The target is SH3 domain-binding glutamic acid-rich-like protein, a small mammalian protein with a thioredoxin-like fold. The site on it is a patch of loops and neighbouring helices, and the binder is an antibody Fv.

Target sequence: MVVHVFTSSSSGFVTIKKKQQDVVRFLEANKMKSEEVDIMMSEEQRQWMYKNIPPEKGPVQGNPLPPQIFNRDRYCEDYDSFFESKESNTVFSFLGLKSQLASKEEP

Starting design: VH: QVQLVQSGAEVKKPGASVKVSCKASGYTFTTYVMNWVRQAPGQGLEWMGNIYILHNYINYNEKFKNRVTMTRDTSTSTVYMELSSLRSEDTAVYYCARVDDSILDYWGQGTLVTVSS VL: DIVMTQSPDSLAVSLGERATINCKSSQSLYISFEGKNFVTWYQQKPGQPPKLLIYWASTRASGVPDRFSGSGSGTDFTLTISSLQAEDVAVYYCQNGLDETITFGGGTKVEIK

The two are predicted to dock like this:
């Protein structure tokens, strides 16, 4: 399973850059397979991101900002939801992943 | 050369609206966030809000939320700020400023809006 | 909102002397992941828009003379003009660069004594 993190190389504010890096680095540190999708490099990927976030989870006006987190085509939600999942120890369920403990069992 | 050129000075009566434009050139307009900052005579700088051009996503300072509207036109590389229900305390110079990495690196020349009866 | 408090409100300094401006934030502006303090200084000369002077607490913007320097960390920051010139007469503002709710210090007017 591959978690896709939609990011922007032109984020405007350091807090957005920090949020993007927090997500990516957490996934890397926990050896979760993930890919970054830079919406500045592909209008097609940006439009896909906009279309695949449920309207009720997006902003009232305009389009959602990165970072946005998907497990394949399933929307996992934004940074705030990711942060809350870490605080409540539900991050694997939030990402739609099976327990990493089973995959790390020693021979 | 990055340039932000704003519309000219305006004189308004209380209760009216004003729409200030800011035309950007010298960079890729859609990849940056534009901010609006005002300065009353002899006073400091006050952030009014910003617009993420690419996303058409807008943040307003709560102080102005019900009176300010920010829009953009990507075909003319222009942002707009409209302030309604003007009061004398809205007399100020209004600036657009581009933000990059939390830094307001380029500023428009400013637009004086005078509200007087 | 992050409150930015500048001091003094005004400062009169003889030509060639040092001017020192302080800025204090209501919370730390240090981002460890970046290794930087996200405070920005602007210079505003009479009748002109603000101009970027220093960012990341201590990095001079392009074209800014060496006599301008920034220092500090966490919540306490300083802008120093080592040898005041006539063209440095301006109001100086610090800015919170930590979050999207941009806040400025109240400004420090620098004049020649």
């Amino acid at each position: 399973m591959v978690v896709h993190v939609f990011t922007s190389s032109s984020s405007g504010f350091v807090t957005i850059k920090k949020k993007q890096q927090d997500v990516v680095r957490f996934l890397e540190a926990n050896k979760m397979k993930s890919e970054e999708v830079d919406i500045m490099m592909s209008e097609e990927q940006r439009q896909w991101m906009y279309k695949n976030i449920p309207p009720e989870k997006g902003p009232v006006q305009g389009n959602p900002l990165p970072p946005q987190i998907f497990n394949r085509d399933r929307y996992c939600e934004d940074y705030d939801s990711f942060f809350e999942s870490k605080e409540s120890n539900t991050v694997f369920s939030f990402l739609g992943l099976k327990s990493q403990l089973a995959s790390k069992e020693e021979p | 050369q990055v340039q932000l050129v704003q519309s000219g000075a305006e004189v308004k009566k209380p209760g009216a609206s004003v729409k200030v434009s800011c035309k950007a050139s010298g960079y890729t307009f859609t990849t940056y966030v534009m901010n609006w900052v005002r300065q009353a005579p002899g006073q400091g700088l006050e952030w009014m809000g910003n617009i993420y051009i690419l996303h058409n996503y807008i943040n307003y300072n709560e102080k102005f939320k019900n009176r300010v509207t920010m829009t953009r036109d990507t075909s003319t590389s222009t942002v707009y700020m409209e302030l309604s229900s003007l009061r004398s305390e809205d007399t100020a110079v209004y600036y657009c400023a581009r933000v990059d990495d939390s830094i307001l690196d380029y500023w428009g020349q400013g637009t004086l809006v005078t509200v007087s009866s | 909102d992050i409150v930015m408090t500048q001091s003094p409100d005004s400062l009169a300094v003889s030509l060639g002397e040092r001017a020192t401006i302080n800025c204090k934030s209501s919370q730390s502006l240090y981002i460890s992941f970046e290794g930087k303090n996200f405070v920005t200084w602007y210079q505003q000369k009479p009748g002109q828009p603000p101009k970027l002077l220093i960012y990341w607490a201590s990095t001079r913007a392009s074209g800014v003379p060496d006599r301008f320097s920034g220092s500090g960390s966490g919540t306490d920051f300083t802008l120093t003009i080592s040898s005041l010139q006539a063209e440095d007469v301006a109001v100086y503002y610090c800015q919170n660069g930590l979050d999207e709710t941009i806040t400025f210090g109240g400004g420090t007017k620098v004049e020649i004594k």

Binder residues carry HC for the heavy chain or LC for the light chain, and all other residues are the target's. Numbering runs sequentially along each chain. Every structure and outcome here is computed, with nothing measured in the laboratory.

At the start, target Phe13 is surrounded by HC Val33, HC Asn50, HC Tyr52, HC Val99, LC Glu100 and LC Ile102. CDR-H3 hydrogen-bonds to the backbone on either side of it, at Gly12 and Val14. CDR-H2 covers Met40, Tyr50 and the loop from Pro59 to Leu65, while CDR-L1 meets the helix bearing Lys17 and Gln21. This design is the first running best.

Trial 1 makes HC p.Asp100Glu + p.Asp101Asn in CDR-H3. The first aspartate only grazes Gly12, and the second shares a backbone hydrogen bond with it. The pair is predicted to be harmless but brings no gain, so it is set aside. HC Asn101 keeps the backbone bond and adds a hydrogen bond to Lys17, HC Glu100 stays peripheral, and LC Glu100 picks up Ile16. The new bond may be worth little because it competes with water.

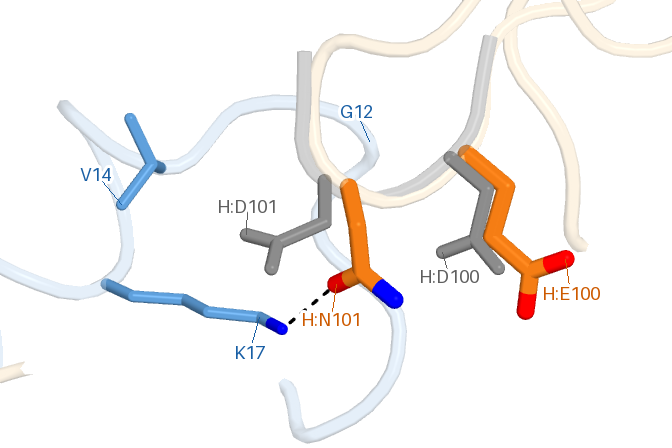
HC p.Asp100Glu + p.Asp101Asn near Gly12, Val14 and Lys17, with old side chains in gray, new ones in orange and target residues in blue. Each close-up shows one of several predicted models, with close polar atoms joined by dashes; the text counts only contacts that most of the models share.

Trial 2 makes LC p.Phe33Leu in CDR-L1, where the phenylalanine rests against Gln21. The modelled interaction gets much weaker, and the starting design stays. The leucine cannot be placed reliably, so there are no new contacts from which to explain the loss.

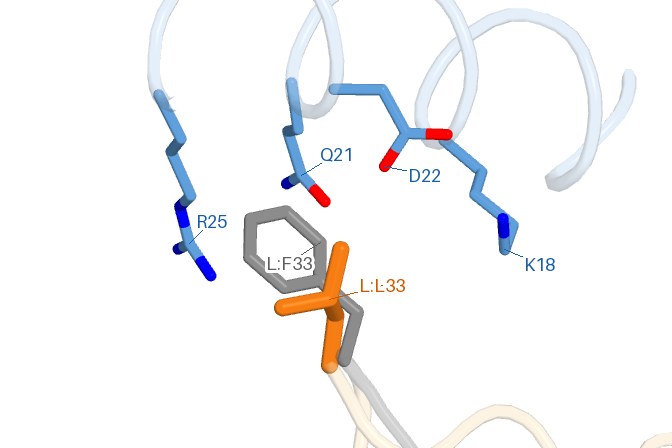
LC p.Phe33Leu beside target Lys18, Gln21, Asp22 and Arg25.

Trial 3, HC p.Tyr52Phe, removes the hydroxyl from a CDR-H2 ring lying against Phe13 and Leu65. The modelled interface improves, and this becomes the running best. HC Phe52 keeps both contacts and also reaches Ile16, as does LC Glu100. These target neighbours are all nonpolar, so a plain ring probably suits them better than one with a hydroxyl that needs water or a bonding partner.

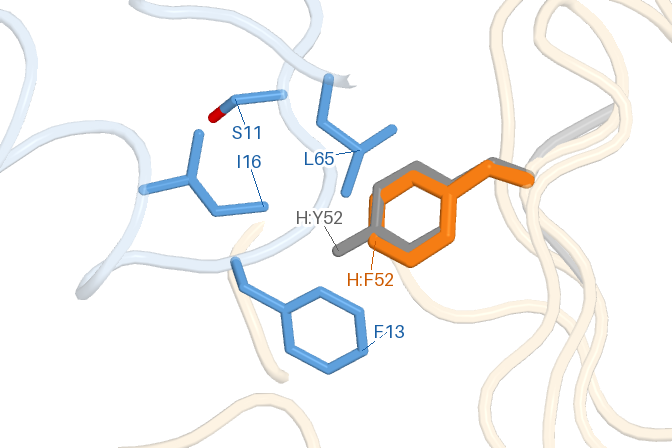
HC p.Tyr52Phe among target Ser11, Phe13, Ile16 and Leu65.

Trial 4 combines HC p.Thr31Lys + p.Ile58Val. The threonine, in CDR-H1, touches Met40 and hydrogen-bonds to Ser10 through its backbone, while the isoleucine, in CDR-H2, leans on Gln61. The result is a predicted gain, and both replacements are carried forward. The new residues keep the same partners, but HC Asn56 now hydrogen-bonds to Gln61 and touches Gly62, and the backbone of framework HC Met70 also bonds to Gln61. The heavy chain may sit better against this target loop, although neither replacement can be credited alone.

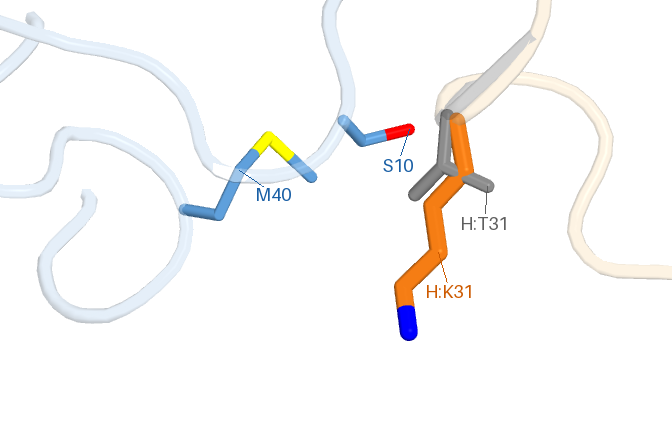
HC p.Thr31Lys with target Ser10 and Met40.

Trial 5, LC p.Phe38Tyr, adds a hydroxyl to a CDR-L1 ring that contacts Val14. Predicted binding is about the same, and the running best stands. The tyrosine still meets Val14, though LC Glu34 loses its contact there and LC Leu98 loses a backbone hydrogen bond to Thr15. The hydroxyl appears to be tolerated without finding a partner on the target.

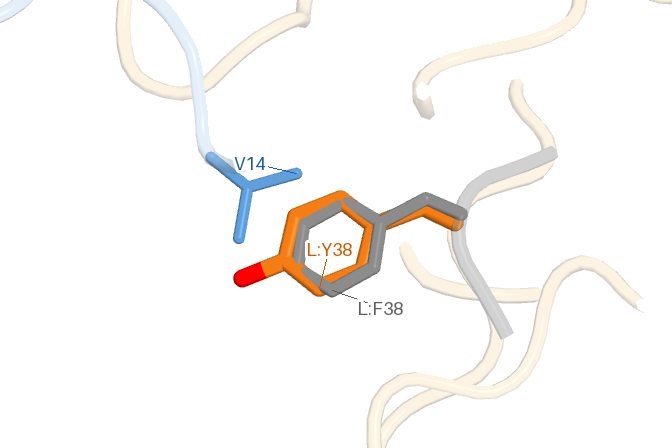
LC p.Phe38Tyr next to target Val14.

Trial 6 makes HC p.Val58Ala, shortening the side chain that leans on Gln61. This design is predicted to bind worse and is dropped. Alanine scarcely reaches Gln61, and HC Lys31 loses Met40. A new hydrogen bond from HC Tyr60 to Gln61 apparently does not repay the lost packing.

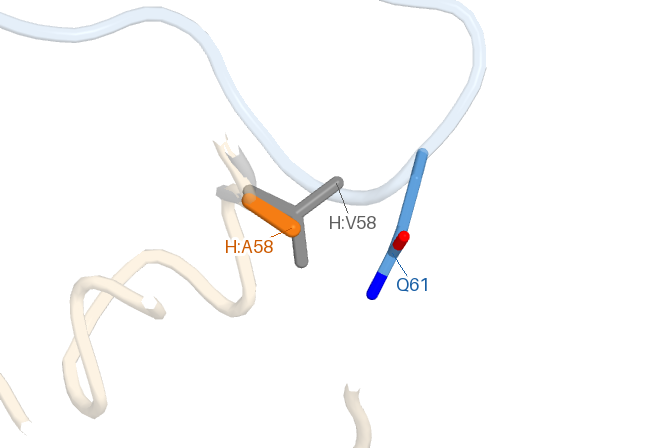
HC p.Val58Ala next to target Gln61.

Trial 7, LC p.Phe33Asp, puts a short acid in place of the ring resting against Gln21. The modelled interaction gets stronger, and the replacement joins the running best. LC Asp33 forms salt bridges with Lys18 and Arg25, and LC Ile31 now lies against Lys18. Pairing with these basic residues probably outweighs repulsion from nearby Asp22. Leucine, the more conservative replacement, fares far worse here, so the surrounding target surface can be a better guide than resemblance to the old residue.

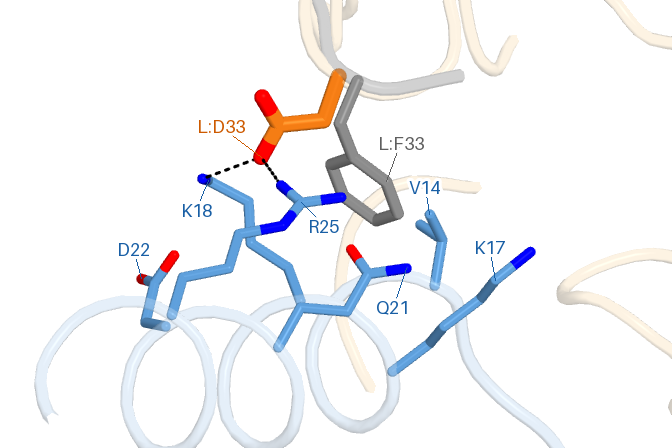
LC p.Phe33Asp along the target helix carrying Lys17, Lys18, Gln21, Asp22 and Arg25.

Trial 8 makes HC p.Tyr57Leu in CDR-H2, where the tyrosine spans Pro59 and Leu65. The modelled interface deteriorates, so the tyrosine stays. Leucine touches the same two residues, but HC His55 loses Pro66, HC Asn56 loses Gly62, and LC Leu98 loses its bond to Thr15. The broad ring may support a fit on which other contacts depend.

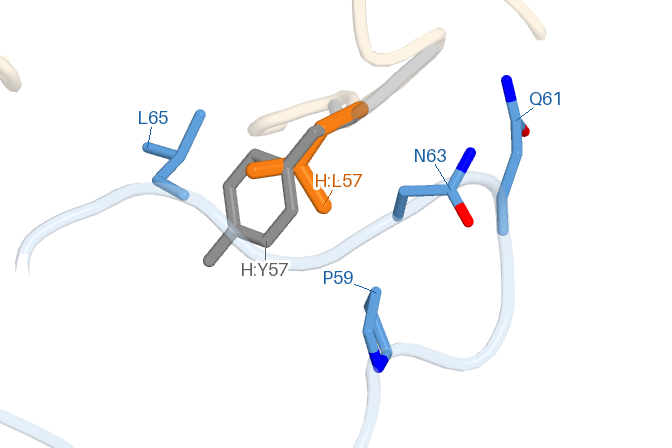
HC p.Tyr57Leu with target Pro59, Gln61, Asn63 and Leu65.

Trial 9, LC p.Phe38Leu, exchanges the ring on Val14 for a branched side chain. The prediction hardly moves, and the replacement is not kept. Leucine still contacts Val14, although LC Glu34 no longer does. This nonpolar contact seems not to require an aromatic ring.

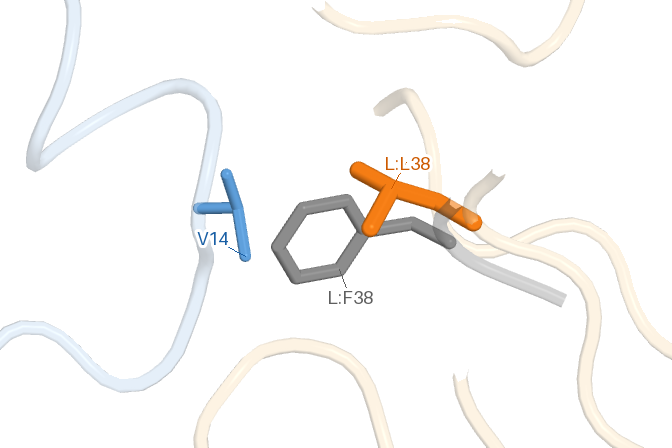
LC p.Phe38Leu next to target Val14.

Trial 10 repeats LC p.Phe38Tyr at the ring touching Val14, now with LC Asp33 in the same loop. It is predicted to be harmless, with no gain to carry forward. Tyrosine keeps the Val14 contact, and this time nothing is lost elsewhere. All three side chains probably offer the valine enough nonpolar surface.

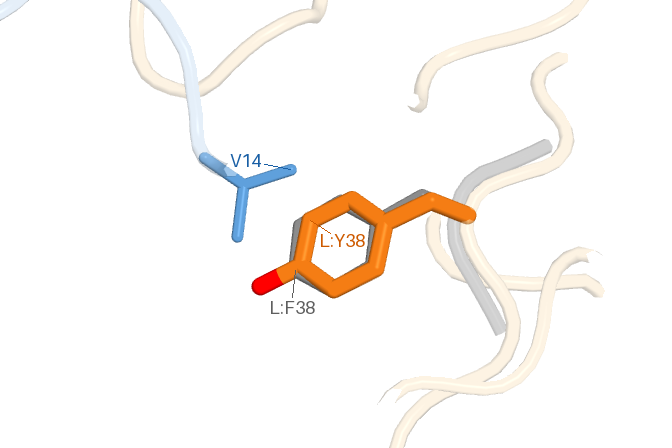
LC p.Phe38Tyr with target Val14.

Trial 11, HC p.Lys31Glu, reverses the charge of the residue that touches Met40 and bonds to Ser10. The modelled interaction is essentially unchanged, and lysine remains. Glutamate preserves both contacts, while LC Ile31 slips off Lys18. Charge probably matters little here because the hydrogen bond uses the binder's backbone, and either side chain can lay its methylene groups against methionine.

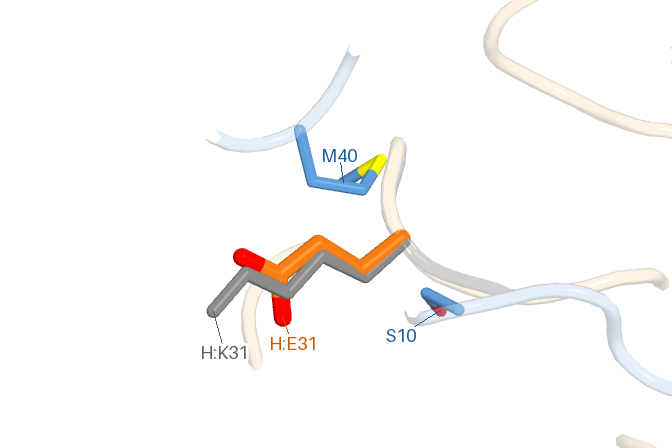
HC p.Lys31Glu with target Ser10 and Met40.

Trial 12 makes HC p.Val58Tyr, placing a ring where valine meets Gln61. A predicted loss follows, and valine is retained. Tyrosine still touches Gln61, and HC His55 gains a backbone hydrogen bond to Asn63. However, HC Asn56 and HC Met70 lose the contacts they acquire in trial 4. Together with the alanine result, this suggests a size window, in which the side chain must reach Gln61 without pushing its neighbours off the loop.

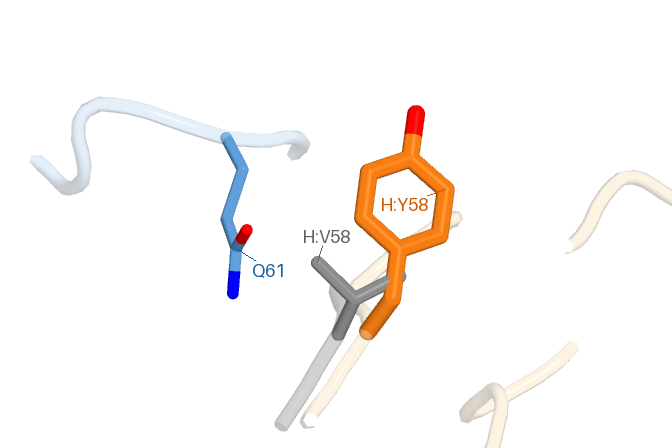
HC p.Val58Tyr next to target Gln61.

Trial 13 combines HC p.Phe52Ile + LC p.Glu100Asp. The phenylalanine contacts Phe13, Ile16 and Leu65, while the glutamate, in CDR-L3, lies against Phe13 and Ile16 and hydrogen-bonds to Thr15. The pair is predicted to be very harmful and is discarded. HC Ile52 loses Ile16, and LC Asp100 retains only a glancing contact with Thr15. LC Ile102 also leaves Phe13 and LC Leu98 loses its bond to Thr15, although HC His55 gains a backbone bond to Asn63. The smaller side chains probably loosen the enclosure around Phe13, but their shares of the loss cannot be separated.

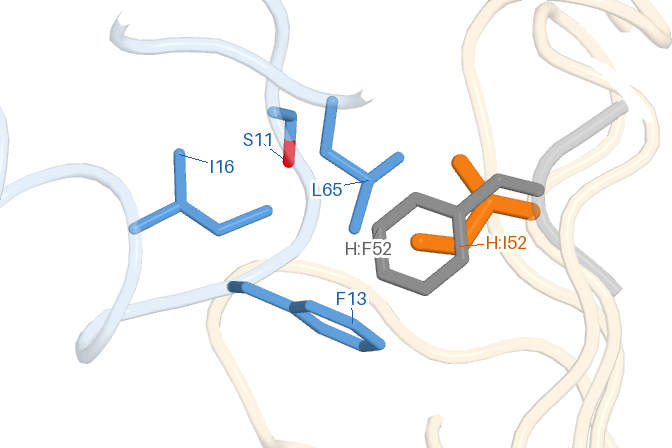
HC p.Phe52Ile among target Ser11, Phe13, Ile16 and Leu65.

Trial 14, HC p.Asp100Ser, removes the charge from the CDR-H3 residue that grazes Gly12. Predicted binding stays level, and the running best is unchanged. Serine is just as peripheral as aspartate and glutamate, which likely explains the tolerance.

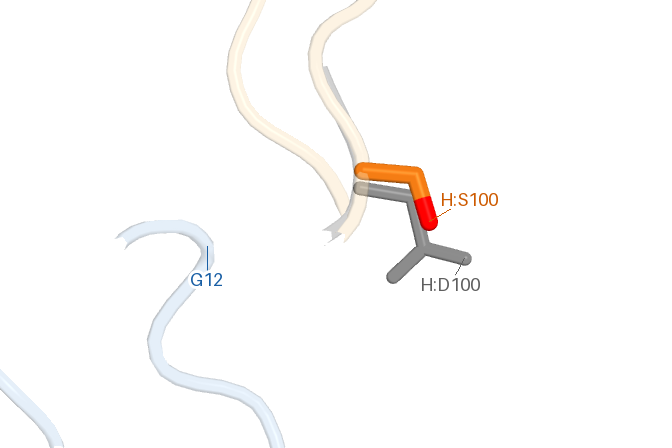
HC p.Asp100Ser near target Gly12.

Trial 15 makes HC p.Leu54Val in CDR-H2, where leucine touches Met40 and Arg46. The design is predicted to bind about as well, so leucine stays. Valine keeps Arg46 but loses Met40, suggesting that this particular methionine contact contributes little.

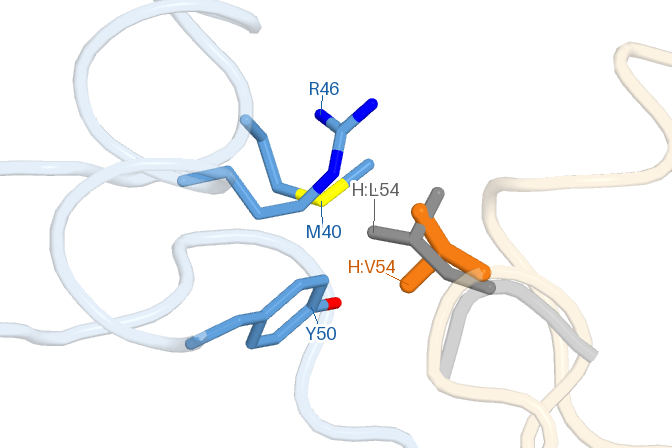
HC p.Leu54Val with target Met40, Arg46 and Tyr50.

The best design overall comes from trial 7 and carries HC p.Thr31Lys + p.Tyr52Phe + p.Ile58Val together with LC p.Phe33Asp. It is predicted to bind far better than the start, and its interface is modelled with confidence.

Final design: VH: QVQLVQSGAEVKKPGASVKVSCKASGYTFTKYVMNWVRQAPGQGLEWMGNIFILHNYVNYNEKFKNRVTMTRDTSTSTVYMELSSLRSEDTAVYYCARVDDSILDYWGQGTLVTVSS VL: DIVMTQSPDSLAVSLGERATINCKSSQSLYISDEGKNFVTWYQQKPGQPPKLLIYWASTRASGVPDRFSGSGSGTDFTLTISSLQAEDVAVYYCQNGLDETITFGGGTKVEIK

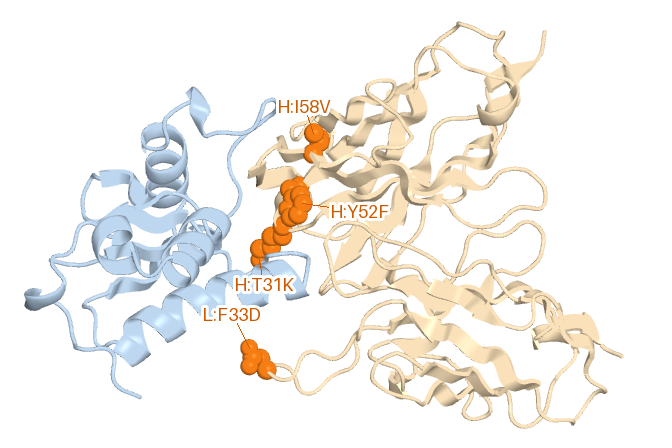
The final complex, with the target in pale blue, the binder in pale orange and side chains that differ from the start as orange spheres.

The predictions favor a binder that encloses target Phe13 and Ile16, with a plain aromatic ring at HC 52 and the reach of glutamate at LC 100, while CDR-H3 holds the adjacent backbone. Along the loop from Pro59 to Pro66, they favor tyrosine at HC 57 and a medium, branched side chain at HC 58, with HC Asn56 bonding to Gln61. Facing Lys18 and Arg25, they favor aspartate at LC 33. LC 38 accepts several largely nonpolar side chains, and HC 31, HC 54 and HC 100 tolerate the alternatives tried. The replacements to avoid, on these predictions, are leucine at LC 33 or HC 57, a very small or bulky residue at HC 58, and smaller side chains at HC 52 and LC 100 together.